# Reading a minibinder interface on a Ralstonia response regulator

The surface our binder covers combines an exposed strand, a partly nonpolar helix beside it, and another helix rich in arginine. It belongs to a putative two-component response regulator from Ralstonia solanacearum, and the sequence may represent just one domain of that protein. The binder is a 71-residue minibinder that presents two helices to this surface.

Target: MLIAVVHPNIEEAAWMMRALRTEGYSAAHYANTREFLRSIKRDSHDLVMISDTASHVSLSKLPMLIRARLQQHTPLLLVGHNHDEDAVAAGLGAGADGYIALPISSALFAARVTALLRRVYPIRAARQTFMVGPYELNQREYRIKSR

Starting binder: MSAEEKIKEPIKSYLLNIKAQSEFTIGYVKDAYKKGDYEAIKKQLKRFPKTVKNKTEDLIEDIKEVLKKHQ

Predicted structure:
């Protein structure tokens, strides 16, 4: 799985990419939405994570504009320090699949990403769900129970 | 704003991208080596040069656009 991390702040982007790496995800960094949108001709991303500081466009419009350029079913997560519930709700209403409010622990961040990917890609994600530490197998029961 | 100042922004973005991607690749390869997952190592070592090539092409295109707008 390849996850796009669209974030202008290098320290926070590196933190996100390290959290994703520990779960076995591959990650590609983009400093802003323009760079990310250029990349979709060359790379297929399984998740797009966009900082609320990565674009001049408001949260109420950003997910719709990005989704118009993406494959129809690519999940989109917004990430940021914005605690304005109206702005976050507008972003979700515009087509984002979730919002992750920072700061949080790397474990919780990775858990939220994995939970979304499990719902969107249940066959592909089942292997990664049980690859924590030395464990490698037995995911059929969780896929049957998970919708 | 001068062309020289406008060129600094794409260069900064390029360096940020390369730094972030390099640190990720090094860490991913180290983790995969500890697990003995040599196919993951091979895939990342093939991906990283392609990423650098693509980011470099993007930088060149951005610089050309800046220079074109200043004429």
């Amino acid at each position: 799985m390849l996850i796009a991390v669209v974030h202008p702040n290098i320290e926070e982007a590196a933190w996100m990419m390290r959290a994703l790496r520990t779960e076995g995800y591959s990650a590609a960094h983009y400093a802003n939405t323009r760079e990310f949108l250029r990349s979709i001709k060359r790379d297929s991303h399984d998740l797009v994570m966009i900082s609320d500081t990565a674009s001049h466009v408001s949260l109420s419009k950003l997910p719709m504009l990005i989704r118009a350029r993406l494959q129809q079913h690519t999940p989109l997560l917004l990430v940021g320090h914005n605690h304005d519930e109206d702005a976050v709700a507008a972003g979700l209403g515009a087509g984002a699949d979730g919002y992750i409010a920072l700061p949080i622990s790397s474990a919780l961040f990775a858990a939220r990403v994995t939970a979304l990917l499990r719902r969107v890609y249940p066959i592909r994600a089942a292997r990664q769900t049980f690859m924590v530490g030395p464990y490698e197998l037995n995911q059929r029961e969780y896929r049957i129970k998970s919708r | 704003m001068s062309a020289e100042e406008k060129i600094k922004e794409p260069i900064k973005s390029y360096l940020l991208n390369i730094k972030a991607q390099s640190e990720f690749t090094i860490g991913y390869v180290k983790d995969a080596y500890k697990k003995g997952d040599y196919e993951a190592i091979k895939k990342q070592l093939k991906r990283f040069p392609k990423t650098v090539k693509n980011k470099t092409e993007d930088l060149i295109e951005d610089i050309k656009e800046v220079l074109k707008k200043h004429q």

Every structure and binding outcome here is computed, and none is measured. At each step a script makes two substitutions in the working design, the best binder so far, and the variant is compared with it. Substituted positions always belong to the binder.

## 1. Positions 20 and 28

We begin with A to L at position 20 and Y to Q at position 28, both in the first helix. A20 rests against the target's H29, and Y28 against its R21. What should we expect?

Prediction: The variant binds more weakly and is set aside. L20 reaches target A13, A14 and M17 as well as H29, and Q28 still meets R21, but the binder's Q44 loses its hydrogen bond to target S26. Losing the aromatic ring may cost more than leucine adds, though the pair cannot be separated.

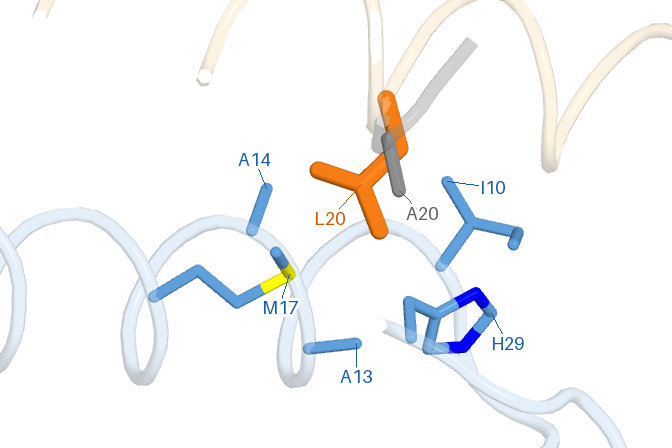
A to L at position 20, with the old side chain gray, the new one orange, and target I10, A13, A14, M17 and H29 blue. Here and below, any dashes link polar atoms that lie close in one sampled model; only those that persist from model to model count as bonds in the text.

## 2. Positions 44 and 47

In the second helix, Q44 hydrogen-bonds to target S26 and R47 lies against target L2. What follows from Q to H at position 44 and R to S at position 47?

Prediction: Binding is expected to be much weaker. H44 only grazes S26, and the short S47 finds no lasting partner. This end of the helix probably loses its hold on the target's strands.

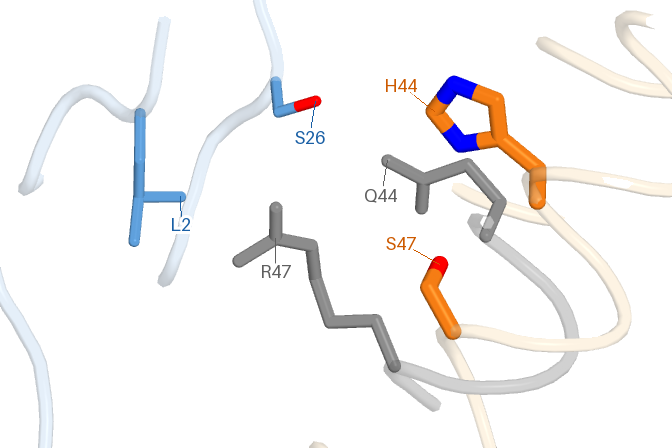
Q to H at position 44 and R to S at position 47, with target L2 and S26.

## 3. Positions 55 and 62

K55 hydrogen-bonds to the backbone of target H29, while D62 forms salt bridges with target R34 and R38. How do K to E at position 55 and D to N at position 62 fare?

Prediction: This variant binds far more weakly. E55 puts a negative charge near target E35, and neutral N62 keeps only a hydrogen bond to R38. Repulsion and lost charge pairing probably both contribute.

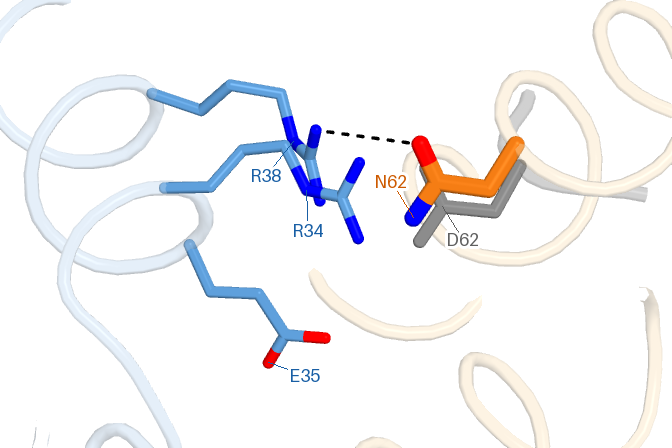
D to N at position 62, with target R34, E35 and R38.

## 4. Positions 16 and 57

L16 sits against target I10, and E57 hardly reaches target R42. What happens with L to V at position 16 and E to I at position 57?

Prediction: Binding stays about the same, and the working design is retained. V16 still meets I10, and I57 remains marginal. The binder's E65 loses its salt bridge to target R34, which suggests that this pairing matters little.

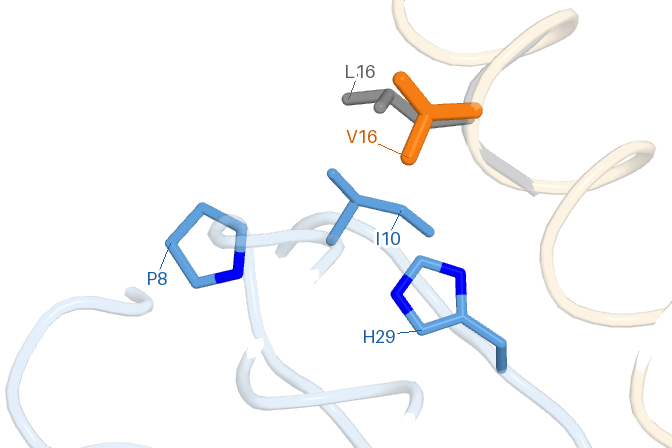
L to V at position 16, with target P8, I10 and H29.

## 5. Positions 24 and 62

F24 nestles among target M17, R21, S26 and A27, and D62 pairs with the target's R34 and R38. What about F to W at position 24 together with D to Q at position 62?

Prediction: Much weaker binding is computed. W24 keeps the same neighbors and adds a hydrogen bond to the M17 backbone, whereas Q62 scarcely touches R38. The lost salt bridges are the likelier cause, although the larger ring may also fit poorly.

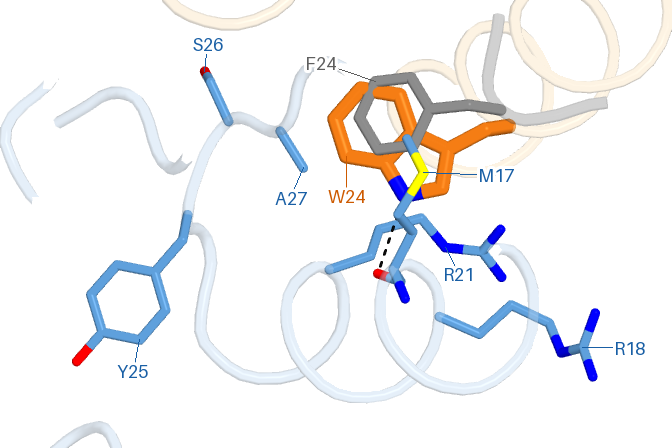
F to W at position 24, with target M17, R21, S26 and A27.

## 6. Positions 57 and 58

Now take E to H at position 57 and D to P at position 58. E57 is barely in contact with target R42, while D58 forms salt bridges with target R38 and R42 and a backbone hydrogen bond to R38. Which way does binding move?

Prediction: It weakens. H57 stays peripheral, and P58 retains only the backbone bond. Proline offers no polar side chain and lacks the amide hydrogen a helix needs, so it may disturb this segment.

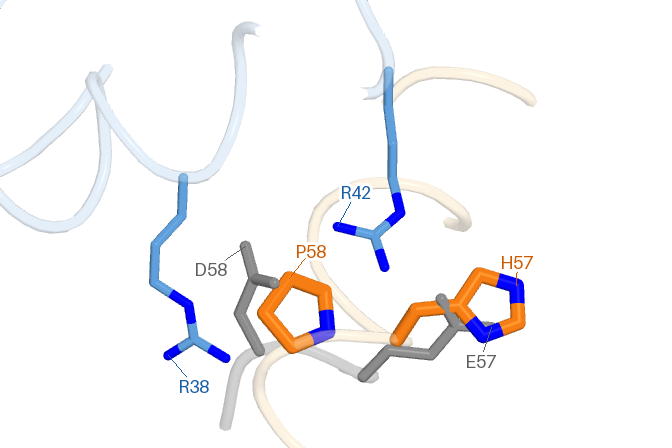
E to H at position 57 and D to P at position 58, with target R38 and R42.

## 7. Positions 17 and 24

N17 hydrogen-bonds to target H29, E35 and the backbone of A31, and F24 occupies the patch between target M17 and A27. What comes of N to S at position 17 and F to L at position 24?

Prediction: The variant binds much more weakly, and the model cannot place it reliably on the target. There are no trustworthy contacts to read, but leucine may fill the patch less well than a flat ring.

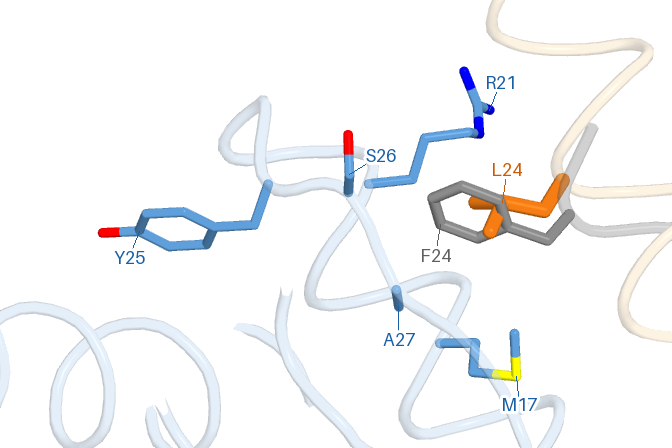
F to L at position 24, with target M17, R21, S26 and A27.

## 8. Positions 20 and 58

A20 touches only target H29, and D58 pairs with target R38 and R42. Where do A to L at position 20 and D to S at position 58 take us?

Prediction: The variant binds more tightly and becomes the working design. L20 spreads across target I10, A14, M17 and H29, plausibly burying more nonpolar surface. S58 gives up the salt bridges but hydrogen-bonds to R38 through both side chain and backbone. Since leucine also appears in step 1, its companion substitution seems to matter.

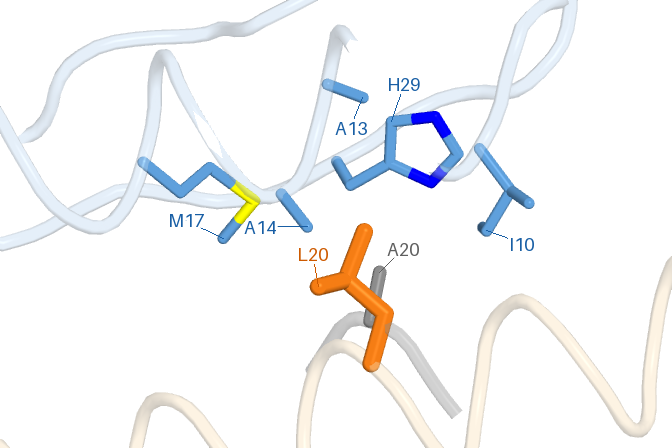
A to L at position 20, with target I10, A13, A14, M17 and H29.

## 9. Positions 21 and 61

Q21 hydrogen-bonds to the backbone of target A27 and H29, and E61 leans on target R38. What is the effect of Q to F at position 21 and E to F at position 61?

Prediction: The new variant binds more weakly. F21 merely brushes A27, and F61 does the same with R38. An exposed strand backbone offers hydrogen bonds that an amide can satisfy and a phenyl ring cannot, which probably explains part of the loss.

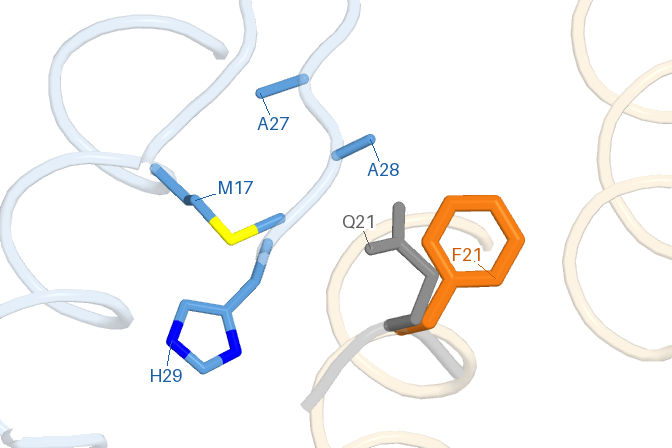
Q to F at position 21, with target A27, A28 and H29.

## 10. Positions 27 and 55

G27 lies just within reach of target R21. K55 bonds to the backbone of target H29 and now also pairs with target E35. What do G to K at position 27 and K to S at position 55 do?

Prediction: Binding is far weaker, with no dependable model of the complex. Serine is presumably too short to replace lysine's contacts, and K27 may crowd or repel R21.

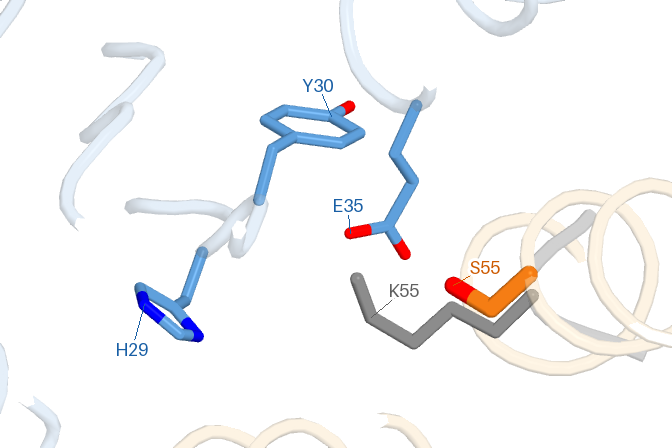
K to S at position 55, with the variant laid onto the earlier pose beside target H29, Y30 and E35.

## 11. Positions 21 and 62

Consider Q to W at position 21 and D to P at position 62. Q21 bonds to the target's strand backbone, and D62 bridges to its R34 and R38. How does this pair compare?

Prediction: It binds more weakly than the working design. W21 lies on target A27 and A28 without the hydrogen bonds, and P62 hardly meets R38. Both substitutions remove specific polar interactions, which the new packing apparently cannot replace.

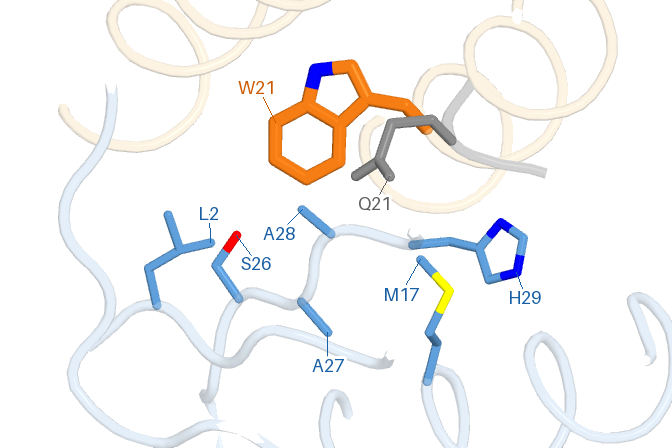
Q to W at position 21, with target A27, A28 and H29.

## 12. Positions 16 and 44

L16 now makes only slight contact with target I10, while Q44 hydrogen-bonds to target S26. What should L to D at position 16 and Q to D at position 44 bring?

Prediction: Tighter binding is expected, and both substitutions are carried forward. D16 stays marginal and D44 keeps the S26 bond. Elsewhere, the binder's G27 backbone gains a hydrogen bond to target R21, while its N17 loses those to target H29 and E35. These contacts do not clearly explain the improvement.

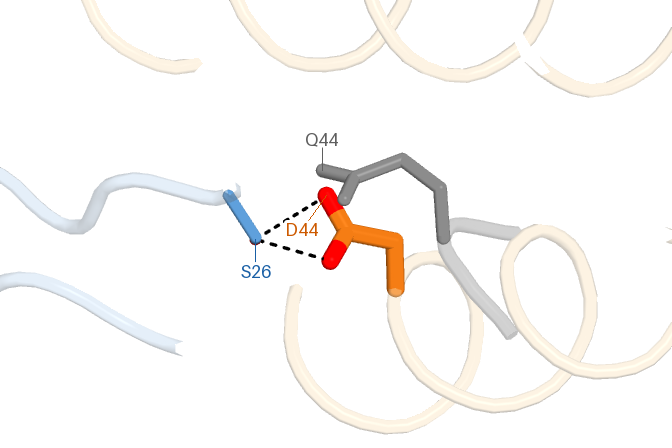
Q to D at position 44, with target S26.

## 13. Positions 31 and 54

D31 forms a salt bridge with target R21. N54 hydrogen-bonds to the backbone of target E35 and rests on its R38 and S39. What results from D to E at position 31 and N to H at position 54?

Prediction: The variant binds more weakly. H54 keeps the old contacts and adds target Y30 and R42, but E31 has no stable partner, and the binder's G27 also loses its bond to R21. The longer acid may have the wrong geometry for this arginine.

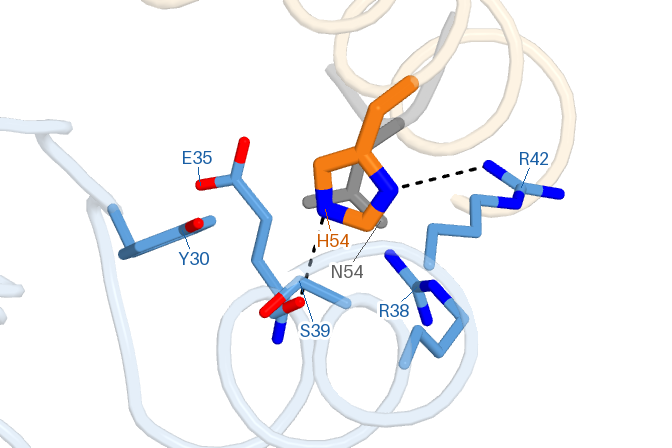
N to H at position 54, with target Y30, E35, R38, S39 and R42.

## 14. Positions 47 and 54

R47 lies against target L2 and D43 and hydrogen-bonds to its S26, while N54 sits by target E35, R38 and S39. How about R to N at position 47 and N to Y at position 54?

Prediction: Weaker binding is the computed result. Y54 bonds to the backbone of E35 and S39, but N47 loses steady contact, and the binder's D44 lets go of S26. As in step 2, position 47 seems to need a longer reach.

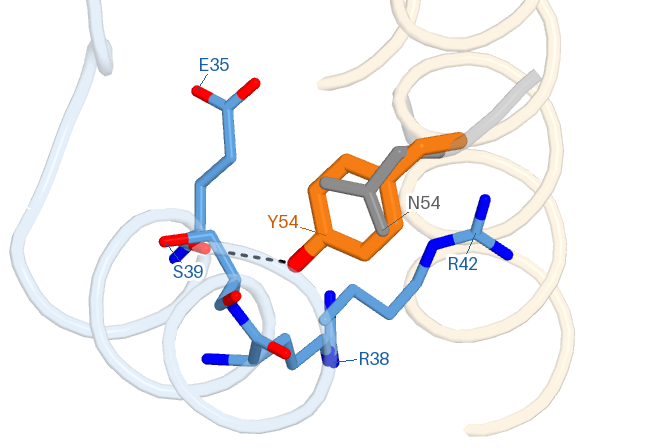
N to Y at position 54, with the earlier binder laid onto the new pose beside target E35, R38, S39 and R42.

## 15. Positions 20 and 57

L20 covers target I10, A13, A14, M17 and H29. E57 now rests on target R38 and forms a salt bridge with its R42. What follows L to F at position 20 and E to K at position 57?

Prediction: This pair binds more weakly. F20 keeps most of the patch but misses A13, and K57 places a positive charge beside R42. Turning attraction into repulsion is a plausible cause, though the ring may contribute.

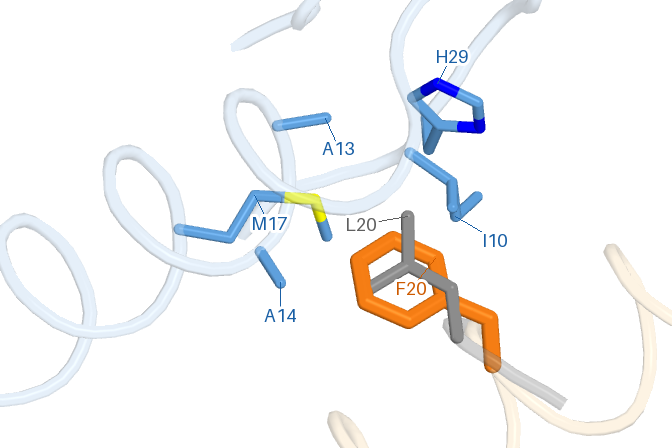
L to F at position 20, with target I10, A13, A14, M17 and H29.

## 16. Positions 20 and 28

With L20 on that same patch and Y28 lying against target Y25 and S26, what do we expect from L to Q at position 20 and Y to H at position 28?

Prediction: Binding weakens despite new hydrogen bonds. Q20 bonds to target H29 and the A14 backbone, and H28 to the backbone of target G24 and Y25. However, Q20 no longer packs against A13 or M17. Burying a polar group costs it its water, so these bonds may not repay the lost nonpolar contact.

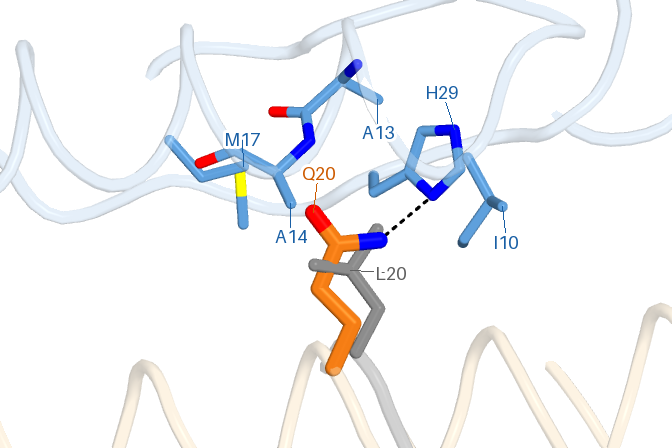
L to Q at position 20, with target I10, A13, A14, M17 and H29.

## 17. Positions 16 and 21

D16 only skims target I10, and Q21 bonds to the backbone of target A27 and H29. What happens with D to S at position 16 and Q to W at position 21?

Prediction: The variant binds much more weakly. S16 remains peripheral, while W21 loses the backbone bonds and settles on target M17 and H29. The binder's L20 loses contact with those same residues, suggesting that tryptophan displaces it.

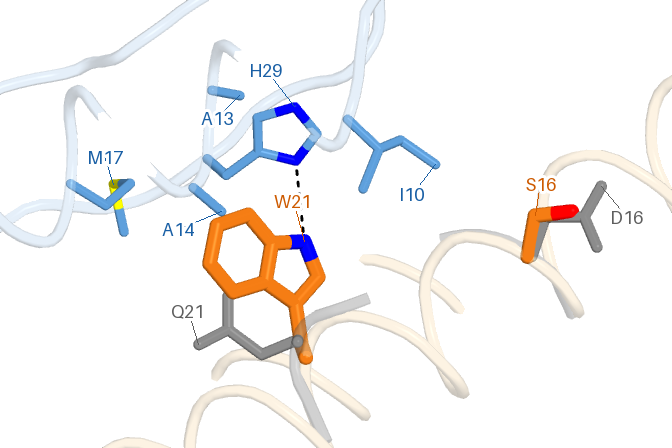
D to S at position 16 and Q to W at position 21, with the earlier binder laid onto the new pose beside target I10, M17 and H29.

## 18. Positions 24 and 57

F24 packs among target M17, R21, S26 and A27, and E57 pairs with target R42. How do F to D at position 24 and E to Y at position 57 turn out?

Prediction: Binding falls sharply, and no reliable bound arrangement emerges. Aspartate probably suits the largely nonpolar contacts of F24 poorly, even with R21 nearby, and tyrosine cannot form the R42 salt bridge.

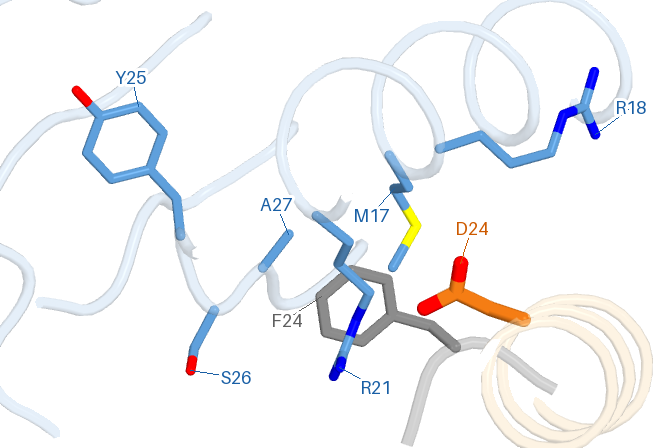
F to D at position 24, with target M17, R21, S26 and A27.

## 19. Positions 17 and 54

N17 now simply rests against target H29, while N54 bonds to the backbone of target E35 and touches its R38 and S39. What do N to S at position 17 and N to H at position 54 give?

Prediction: The variant binds more tightly and takes over as the working design. S17 hydrogen-bonds to H29, H54 preserves the asparagine's contacts, and the binder's S58 and D62 regain bonds to R38. These gains may explain the result. Both substitutions appear earlier in weaker variants, so those losses may owe more to their partners or surroundings.

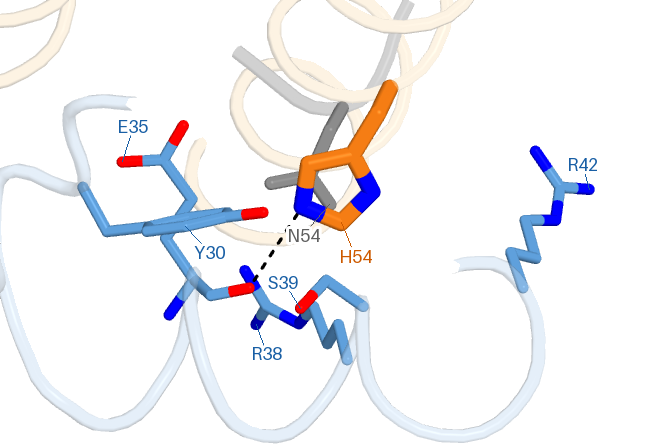
N to H at position 54, with target Y30, E35, R38, S39 and R42.

## What this target wants from a binder

The design from step 19 is the best overall. It is predicted to bind much more tightly than the start, through a confidently modelled interface, and carries the substitutions from steps 8, 12 and 19.

Final binder: MSAEEKIKEPIKSYLDSIKLQSEFTIGYVKDAYKKGDYEAIKKDLKRFPKTVKHKTESLIEDIKEVLKKHQ

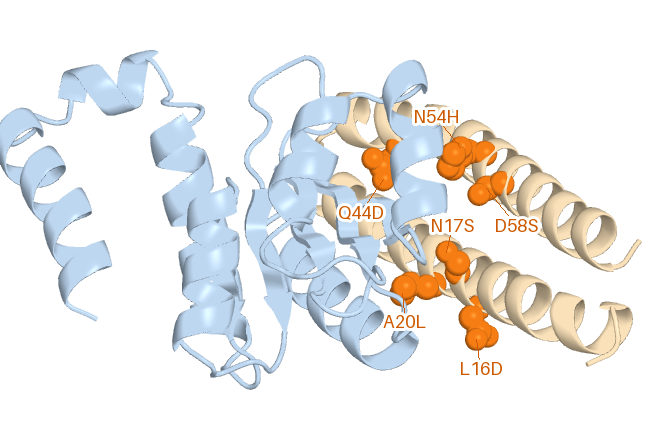
The final complex, with the target pale blue, the binder pale orange, and side chains that differ from the start as orange spheres.

Because every step changes two residues, preferences at single positions remain inferences. On the binder's first helix, the predictions favor a nonpolar center: leucine at 20 over target I10, A13, A14, M17 and H29, and phenylalanine at 24 between target M17 and A27. Around it they favor polar groups of the right length, with S17 bonding to target H29, Q21 to the target's strand backbone, and D31 to target R21. Position 16 appears more tolerant.

On the second helix, they favor D44 and a long R47 near target S26, and a positive K55 beside target E35. Facing the target's R34, R38 and R42, they favor acids at 57 and 62, with H54 and S58 supplying hydrogen bonds.

The predictions argue against aromatic rings at 21, replacing F24, shortening 47 or 55, removing the charge at 62, putting proline in the second helix, and setting like charges against target E35 or R42. Extra contacts at one position often accompany weaker predicted binding when an established interaction is lost at another.